The starting design is a nanobody directed at a LysR substrate-binding domain-containing protein from Paraburkholderia elongata. Every structure and binding effect described here comes from computation, not measurement.

Target sequence: MPSMTPMISTILLADPVITAIANLAYGDIDVALRITDSPRAEYSAHCIAVVDFAYCASPQYLAKVGTPQDPAQLTAHQCLVNSQLSADNSWHFTSLEKETWVDVRPAIRANSSLALLEATLQGQGVAYLPMYLASPHIRAGKLCRILSNFSPAPKYNLYAVYFPSRYQNPRVRALIDFLVASFQGGNPWTIGAREGVQ

Starting nanobody: QVQLQESGGGLVQAGGSLRLSCAASGSTDSINAMGWYRQAPGKEREFVAGISRGGGAKYADSVKGRFTISRDNDTVYLQMNSLKPEDTAVYYCAAGTIRITGSITIEIYWGQGTQVTVSS

In silico complex, binder last:
């Protein structure tokens, strides 16, 4: 790279949906970032971070309606469903090797985790939110994590995805190495296991 | 915007040591990782070492055991021991930022580079 000040940006998508990728340093698009539980077989994928999700509600909502103590109680709650993550309105929980699916009746369906975050902050119900969006509001006391004794599923990761032929390019390898290093000390959205739990 | 300023390059005999420093300034609170790349004449820029805010470090195979990366707030250091002529390159500091507004946005900023020359 010459002694210029150009910025290299790799822009990546909200939610499990892939949007646009800008690759100013490498010309053509060589690498995409995707959040998914199952990268497509047509591409090579390199996991660079875990993307945790949590069931969240505002303290105000929980004060009015009560905190669900187990997943079955969600049938009595306003559920804010991400249509990209749950096409059948079924939420999946695991606990102590027991699996439970709850068919929720959505009060809201949206295809954006950001839209669901905003509805959750306004006290409209319970949502399954990515921690990269939820964690600042949990730290600020504006969201609570619920049902934390139950492991949410599926597990999502942030992947660098690329055509295998592009991995021959040393610049692609160097970018992937840096992305991996960026998360090696933990994700920036990580909070304590009991923080914001109700 | 993040600006990066490297220092510590120079000429050293094979087997010697150098310590590179890189100070970040500007909008540094979004920096998640810092690291070093190098570019030898006629070659592509290659990853050398990176370190996250949490302290996790990664090294290129060619430098493992000889180079150590460390970080103090927004300053990153590269201790280079047992230097070889093939380590001769311009060394670039890099900083990766993560911003979350509705998606995860990663940006990479580069320093101007500092020359390291290892003579036989």
């Amino acid at each position: 790279m010459p002694s210029m000040t150009p910025m290299i940006s790799t822009i990546l998508l909200a939610d499990p949906v892939i949007t646009a990728i800008a690759n100013l340093a490498y010309g053509d698009i060589d690498v995409a970032l995707r959040i998914t539980d199952s990268p497509r077989a047509e591409y090579s994928a390199h996991c660079i971070a875990v993307v945790d999700f949590a069931y969240c509600a505002s303290p105000q909502y929980l004060a009015k309606v009560g905190t669900p103590q187990d997943p079955a109680q969600l049938t009595a709650h306003q559920c804010l469903v991400n249509s990209q993550l749950s096409a059948d309105n079924s939420w999946h929980f695991t606990s102590l090797e027991k699996e439970t699916w709850v068919d929720v009746r959505p009060a809201i369906r949206a295809n954006s985790s950001l839209a669901l975050l905003e509805a959750t902050l306004q006290g409209q119900g319970v949502a399954y939110l990515p921690m990269y969006l939820a964690s600042p509001h949990i730290r600020a006391g504006k969201l609570c994590r619920i049902l934390s004794n139950f492991s949410p599923a599926p597990k999502y990761n942030l992947y660098a995805v690329y055509f295998p032929s592009r991995y021959q390019n040393p610049r692609v390898r160097a970018l992937i190495d840096f992305l991996v290093a960026s998360f090696q000390g933990g994700n920036p959205w990580t909070i304590g296991a009991r923080e914001g739990v109700q | 915007q993040v600006q990066l300023q490297e220092s510590g390059g120079g000429l050293v005999q094979a087997g010697g040591s150098l310590r590179l420093s890189c100070a970040a300034s500007g909008s540094t609170d979004s920096i998640n990782a810092m690291g070093w790349y190098r570019q030898a004449p006629g070659k592509e820029r290659e990853f050398v070492a990176g370190i996250s805010r949490g302290g996790g470090a990664k090294y290129a195979d060619s430098v493992k055991g000889r180079f150590t990366i460390s970080r103090d707030n927004d300053t990153v250091y590269l201790q280079m021991n047992s230097l070889k002529p093939e380590d001769t390159a311009v060394y670039y500091c890099a900083a990766g930022t993560i911003r979350i507004t509705g998606s995860i946005t990663i940006e990479i900023y580069w320093g101007q580079g500092t020359q390291v020359t290892v003579s036989s």

Numbering runs sequentially along each chain, not by an antibody scheme. The binder lies along a helical stretch of the target. Its framework residues Tyr37 and Phe47 rest on target Ala174, with Tyr37 also meeting Phe178, while its Glu44 and Lys58 form salt bridges with target Arg171 and Asp177. CDR3 spreads isoleucines over a hydrophobic surface that includes target Leu33, Tyr132, Phe183 and Trp189. Each variant carries replacements in the binder and is compared with the incumbent, the best design so far.

## Variant 1

What does Gly96→Leu in CDR3 do?

Result: Predicted affinity rises sharply, and this variant becomes the incumbent. Glycine only grazes target Phe178, whereas leucine packs against Phe178, Leu179 and Ser182. It probably fills an empty space beside the helix and buries hydrophobic surface.

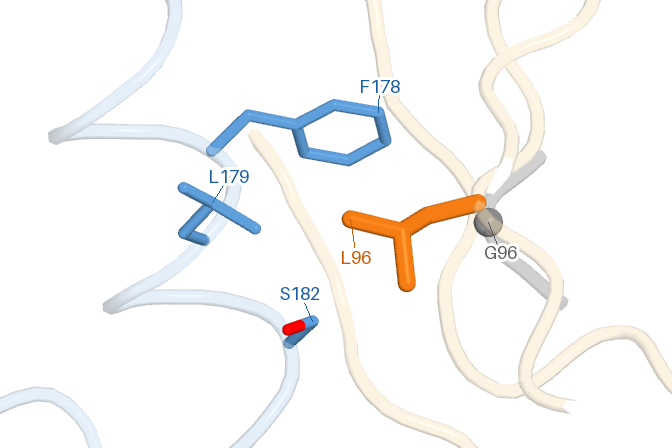
Gly96→Leu beside Phe178, Leu179 and Ser182, with the old side chain gray, the new one orange and target residues blue. These views use one predicted model apiece and draw its polar contacts as dashes; the text goes by what most predictions agree on, which may be fewer bonds.

## Variant 2

How does Tyr109→Trp, late in CDR3, compare?

Result: Predicted affinity is about the same, so the incumbent stays. Tyrosine rests on target Ile8, while tryptophan finds no lasting partner. That contact seems to contribute little.

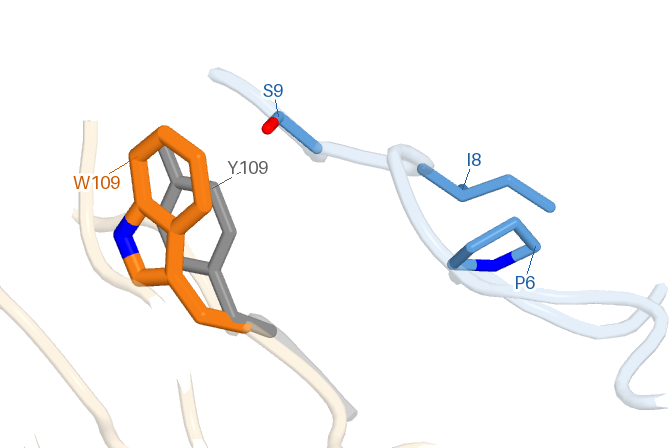
Tyr109→Trp near target Pro6, Ile8 and Ser9.

## Variant 3

What follows from combining Asn32→Tyr and Gly35→Leu in CDR1, Ser52→Pro in CDR2 and Ser103→Ile in CDR3?

Result: The variant underperforms badly in silico and is dropped. In the incumbent, Asn32 and Ser52 hydrogen-bond to the target backbone at Ser182 and Gly185, respectively. Losing those bonds or crowding target Phe178 with Leu35 could hurt, but the variant cannot be placed reliably and the cause stays open.

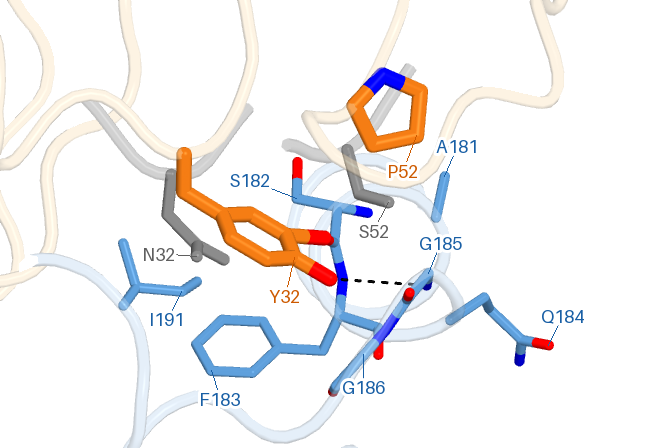
Asn32→Tyr and Ser52→Pro near target Ala181, Ser182, Gln184 and Gly185.

## Variant 4

How does Lys58→Arg in CDR2 fare alongside Ile100→Phe and Gly102→Asp in CDR3?

Result: This is expected to be a stronger binder, and all three replacements carry forward. Arg58 makes a salt bridge with target Asp177 and reaches Val180. Where Ile100 meets only target Tyr132, Phe100 also engages Ile35, Leu158, Phe183 and Trp189. Asp102 turns a glancing contact into hydrogen bonds with target Ser112 and the backbone of Ser113 and Leu114. The pose shifts, costing binder Asn32 its hydrogen bond. This comparison cannot divide the credit.

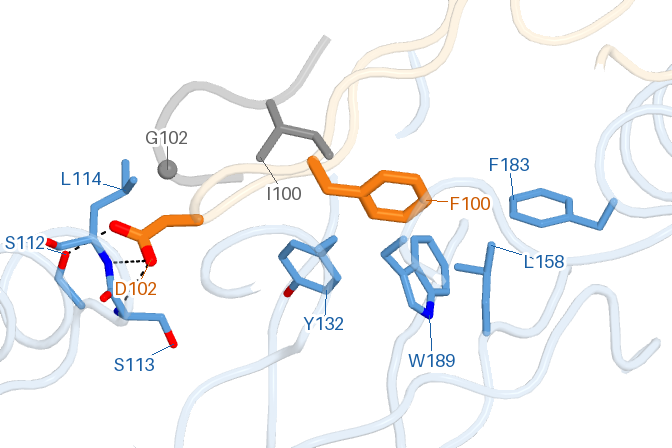
Ile100→Phe and Gly102→Asp among target Ser112, Leu114, Tyr132, Phe183 and Trp189.

## Variant 5

What about Ser103→Ile alone?

Result: The variant matches the incumbent in silico and is not kept. Isoleucine reaches target Leu13, where serine has no stable contact, but the extra packing brings no evident benefit.

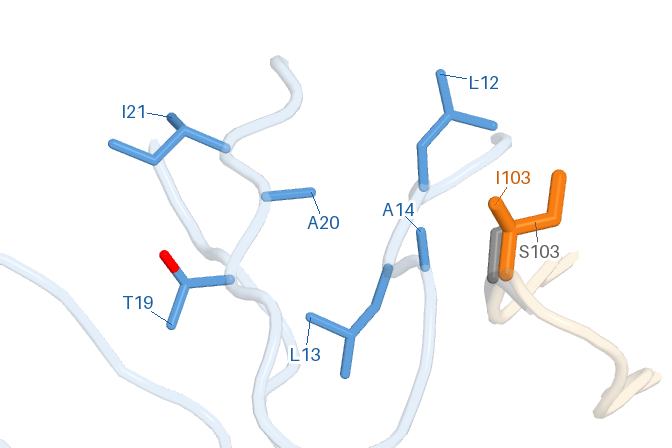
Ser103→Ile near target Leu12, Leu13 and Ala14.

## Variant 6

Does Thr105→Ser in CDR3 make a difference?

Result: Predicted affinity holds level, and Thr105 stays. Neither residue makes lasting contact with the target, which probably explains why the methyl group is dispensable.

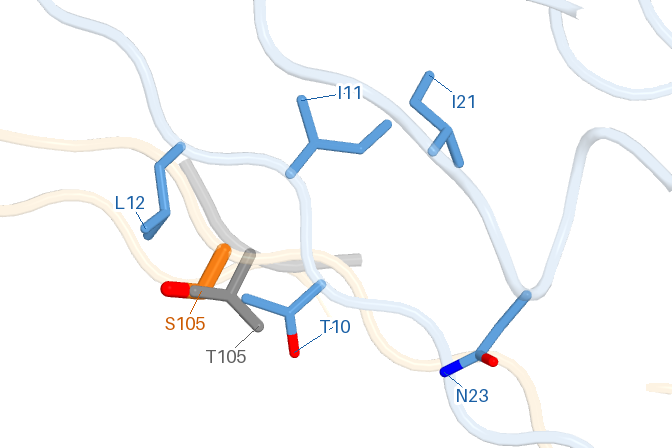
Thr105→Ser near target Thr10, Ile11 and Leu12.

## Variant 7

What happens with Leu96→Phe?

Result: A much weaker binder is expected, so leucine remains. Leucine fits against target Phe178 and Leu179, whereas the phenylalanine variant yields no trustworthy pose. The rigid ring may be too bulky for this space.

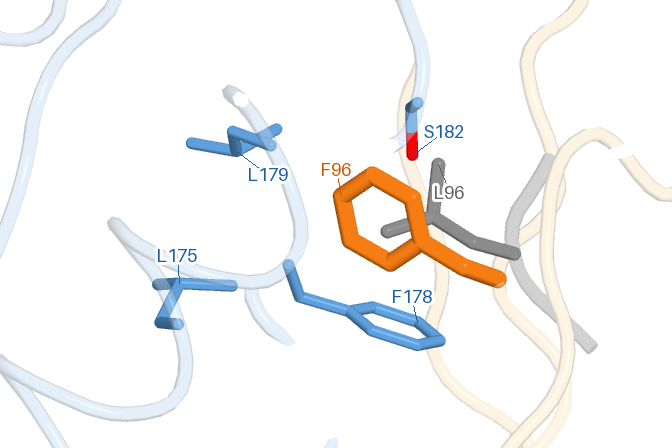
Leu96→Phe beside target Leu175, Phe178, Leu179 and Ser182.

## Variant 8

How do Ser52→Asn, Ala57→Thr and Arg58→Lys in CDR2 fare with Ile98→Leu in CDR3?

Result: The variant ties in silico, leaving the incumbent in place. Asn52 keeps serine's hydrogen bond to the target backbone at Gln184 and adds bonds at Ala181 and Ser182, but Lys58 lacks the salt bridge with target Asp177. Thr57 and Leu98 largely repeat their predecessors' contacts. Gains and losses may cancel.

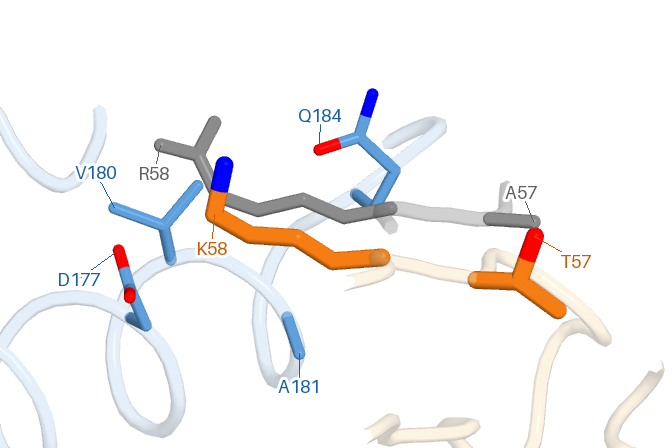
Arg58→Lys and Ala57→Thr near target Asp177, Val180, Ala181 and Gln184.

## Variant 9

What does the reversion Phe100→Ile do?

Result: Predicted affinity falls, and phenylalanine is retained. The pose shifts, and isoleucine keeps target Tyr132 but gives up Ile35, Leu158, Phe183 and Trp189. This isolates a contribution from Phe100, whose broad ring apparently fills the aromatic-rich pocket better.

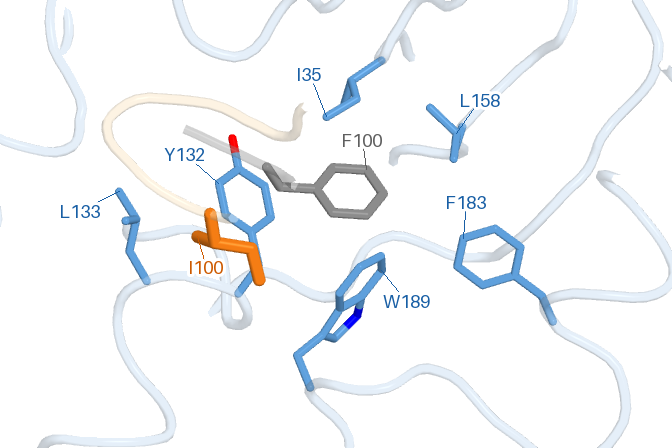
Phe100→Ile among target Ile35, Tyr132, Leu158, Phe183 and Trp189.

## Variant 10

What if Ser52→Asn, Ala57→Thr and Arg58→Lys come with Ser103→Pro?

Result: This combination underperforms in silico and is set aside. Pro103 gains packing on target Leu12, Leu13 and Ala14, but the pose moves and binder Phe100 loses target Ile35 and Leu158. The salt bridge at position 58 also disappears. Since variant 8 tolerates the same CDR2 replacements, proline may be reshaping CDR3 unfavorably, although the two variants also differ at position 98.

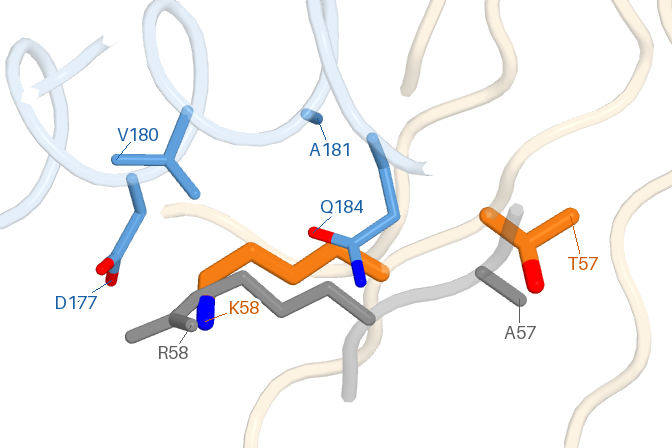
Arg58→Lys and Ala57→Thr with target Asp177, Val180, Ala181 and Gln184.

## Variant 11

How does CDR2 respond to Ser52→Met, Gly54→Tyr, Gly56→His and Arg58→Leu?

Result: Predicted affinity falls steeply, and the incumbent stands. Met52 packs on the helix but loses the backbone hydrogen bond to target Gln184, and Leu58 cannot form a salt bridge with target Asp177. Tyr54 and His56 add bulk with hardly any contact. The shifted pose also breaks binder Tyr37's hydrogen bond to target Ala174. Lost polar anchoring is a plausible cause, though no single replacement can be blamed.

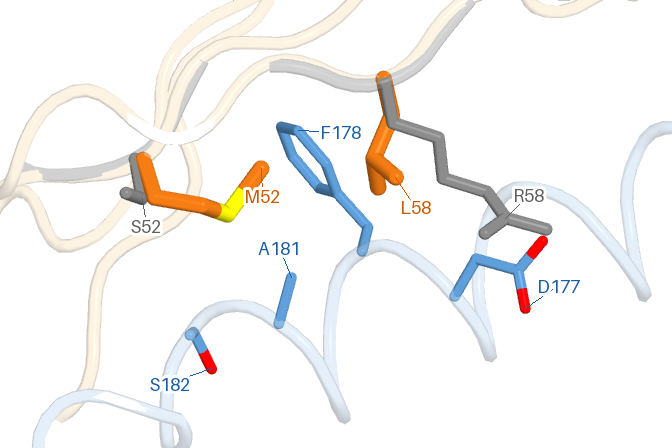
Arg58→Leu and Ser52→Met near target Asp177, Phe178, Ala181 and Ser182, with the earlier binder overlaid on the variant's pose.

## Variant 12

What comes of Ser52→Asn and Ala57→Thr together with Ala95→Ser and Ile106→Val in CDR3?

Result: The variant outperforms the incumbent in silico and takes its place, with all four replacements. Asn52 hydrogen-bonds to the target backbone at Ala181, Ser182 and Gln184, this time with Arg58's salt bridge intact. Val106 meets target Leu179 where isoleucine meets Leu33, while Thr57 and Ser95 only brush the target. Having both the amide's bonds and the salt bridge may help, but no replacement is isolated.

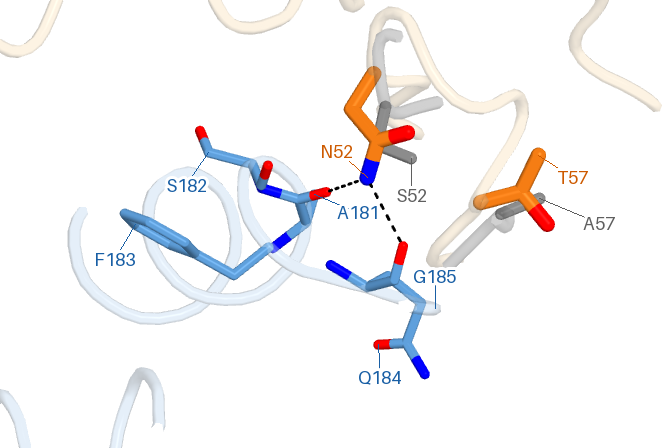
Ser52→Asn and Ala57→Thr near target Ala181, Ser182 and Gln184.

## Variant 13

Does Ile104→Leu in CDR3 matter?

Result: It is expected to be a weaker binder, so isoleucine stays. Leucine keeps target Leu33 but trades Ile35 for Leu158, and binder Phe100 loses Ile35 too. The side chains are isomers, which suggests that the branching shape matters.

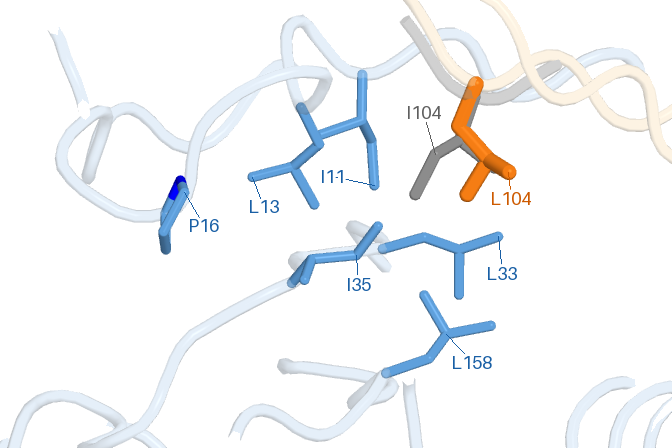
Ile104→Leu among target Leu33, Ile35 and Leu158.

## Variant 14

What is the effect of Asp102→Leu?

Result: A large fall in predicted affinity leaves Asp102 in place. Leucine is similar in size, but makes none of aspartate's hydrogen bonds to target Ser112, Ser113 and Leu114 and hardly reaches the surface. The carboxylate probably suits the serine hydroxyl and backbone NH groups at this helix start.

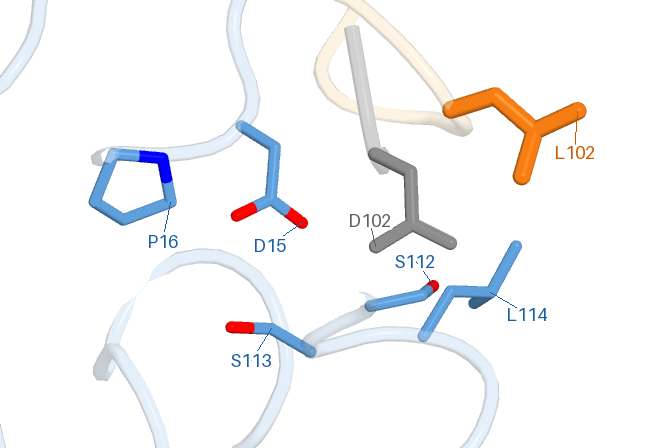
Asp102→Leu beside target Ser112, Ser113 and Leu114.

## Variant 15

How does Thr101→Tyr in CDR3 perform?

Result: The variant underperforms in silico and is not adopted. Threonine sits against target Leu114, whereas tyrosine loses that contact and only skims Tyr132. A compact side chain seems to fit better.

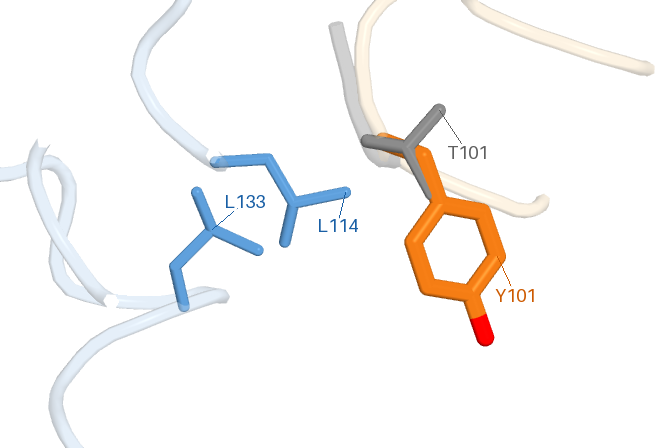
Thr101→Tyr near target Leu114 and Leu133.

## Variant 16

What does Met34→Val in CDR1 do with Leu96→Phe, Ser103→Gly and Tyr109→Phe?

Result: Predicted affinity falls a long way, and nothing is carried forward. Phe96 keeps target Phe178 but loses Leu179, and Val34, Gly103 and Phe109 make little or no contact. The pose shifts, and binder Tyr37 loses its hydrogen bond to target Ala174 and its packing on Phe178. Given variant 7, Phe96 is the likeliest cause, though the others may contribute.

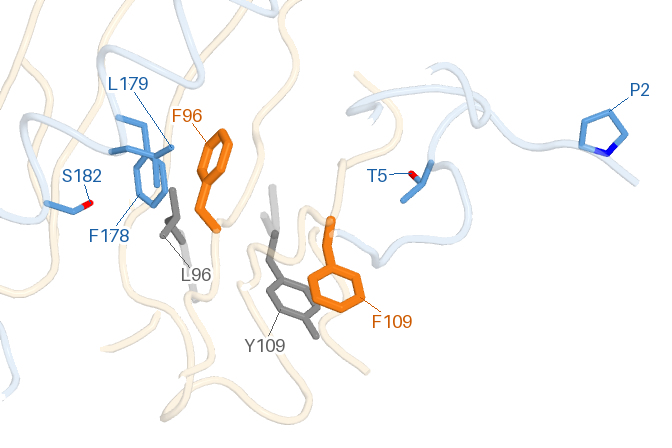
Leu96→Phe and Tyr109→Phe with target Thr5, Phe178, Leu179 and Ser182.

## Variant 17

How do Phe100→Glu, Asp102→Gln and Ser103→Asp fare together?

Result: This is expected to be a far weaker binder, and the incumbent is kept. No dependable pose emerges, so the new contacts are unknown. A charge in place of the ring that fills the target's hydrophobic pocket is probably costly, as may be losing the carboxylate beside target Ser112.

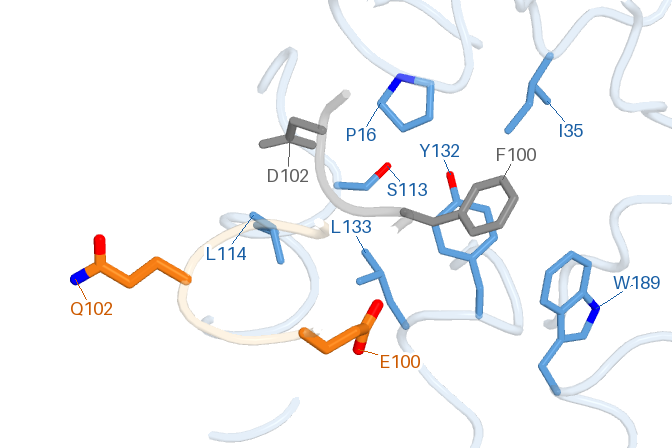
Phe100→Glu and Asp102→Gln near target Ser113, Leu114, Tyr132 and Trp189, with the variant overlaid on the incumbent's pose.

## What the target wants

The best design is variant 12, which has a confidently modelled interface and far outperforms the start in silico. It carries Ser52→Asn, Ala57→Thr, Lys58→Arg, Ala95→Ser, Gly96→Leu, Ile100→Phe, Gly102→Asp and Ile106→Val.

Final nanobody: QVQLQESGGGLVQAGGSLRLSCAASGSTDSINAMGWYRQAPGKEREFVAGINRGGGTRYADSVKGRFTISRDNDTVYLQMNSLKPEDTAVYYCASLTIRFTDSITVEIYWGQGTQVTVSS

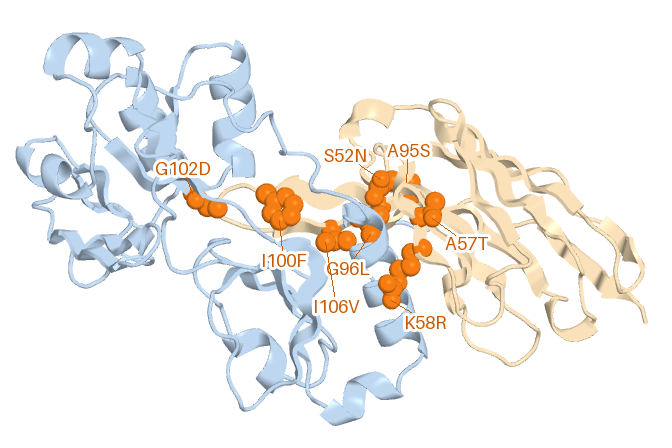
The final complex, with the target pale blue, the binder pale orange and side chains that differ from the start as orange spheres.

The predictions favor well-fitted hydrophobic side chains in CDR3: leucine at binder position 96 against target Phe178 and Leu179, phenylalanine at 100 in the pocket around target Tyr132, Phe183 and Trp189, and isoleucine at 104 against target Leu33 and Ile35. Beside these they favor compact Thr101 on target Leu114 and Asp102 bonding to target Ser112 through Leu114.

Along the target's helix, the binder's framework Tyr37, Glu44 and Phe47 keep their places, though none is varied. Binder Asn52 bonds to the backbone at the helix end and Arg58 pairs with target Asp177, with support only from combined replacements. Binder positions 103, 105 and 109 tolerate the single replacements tried, without predicted gain.

The predictions argue against phenylalanine at 96, isoleucine at 100, tyrosine at 101 and leucine at 102 or 104. Less directly, they discourage a charge at 100, proline at 103 and trading CDR2's polar contacts for hydrophobic bulk.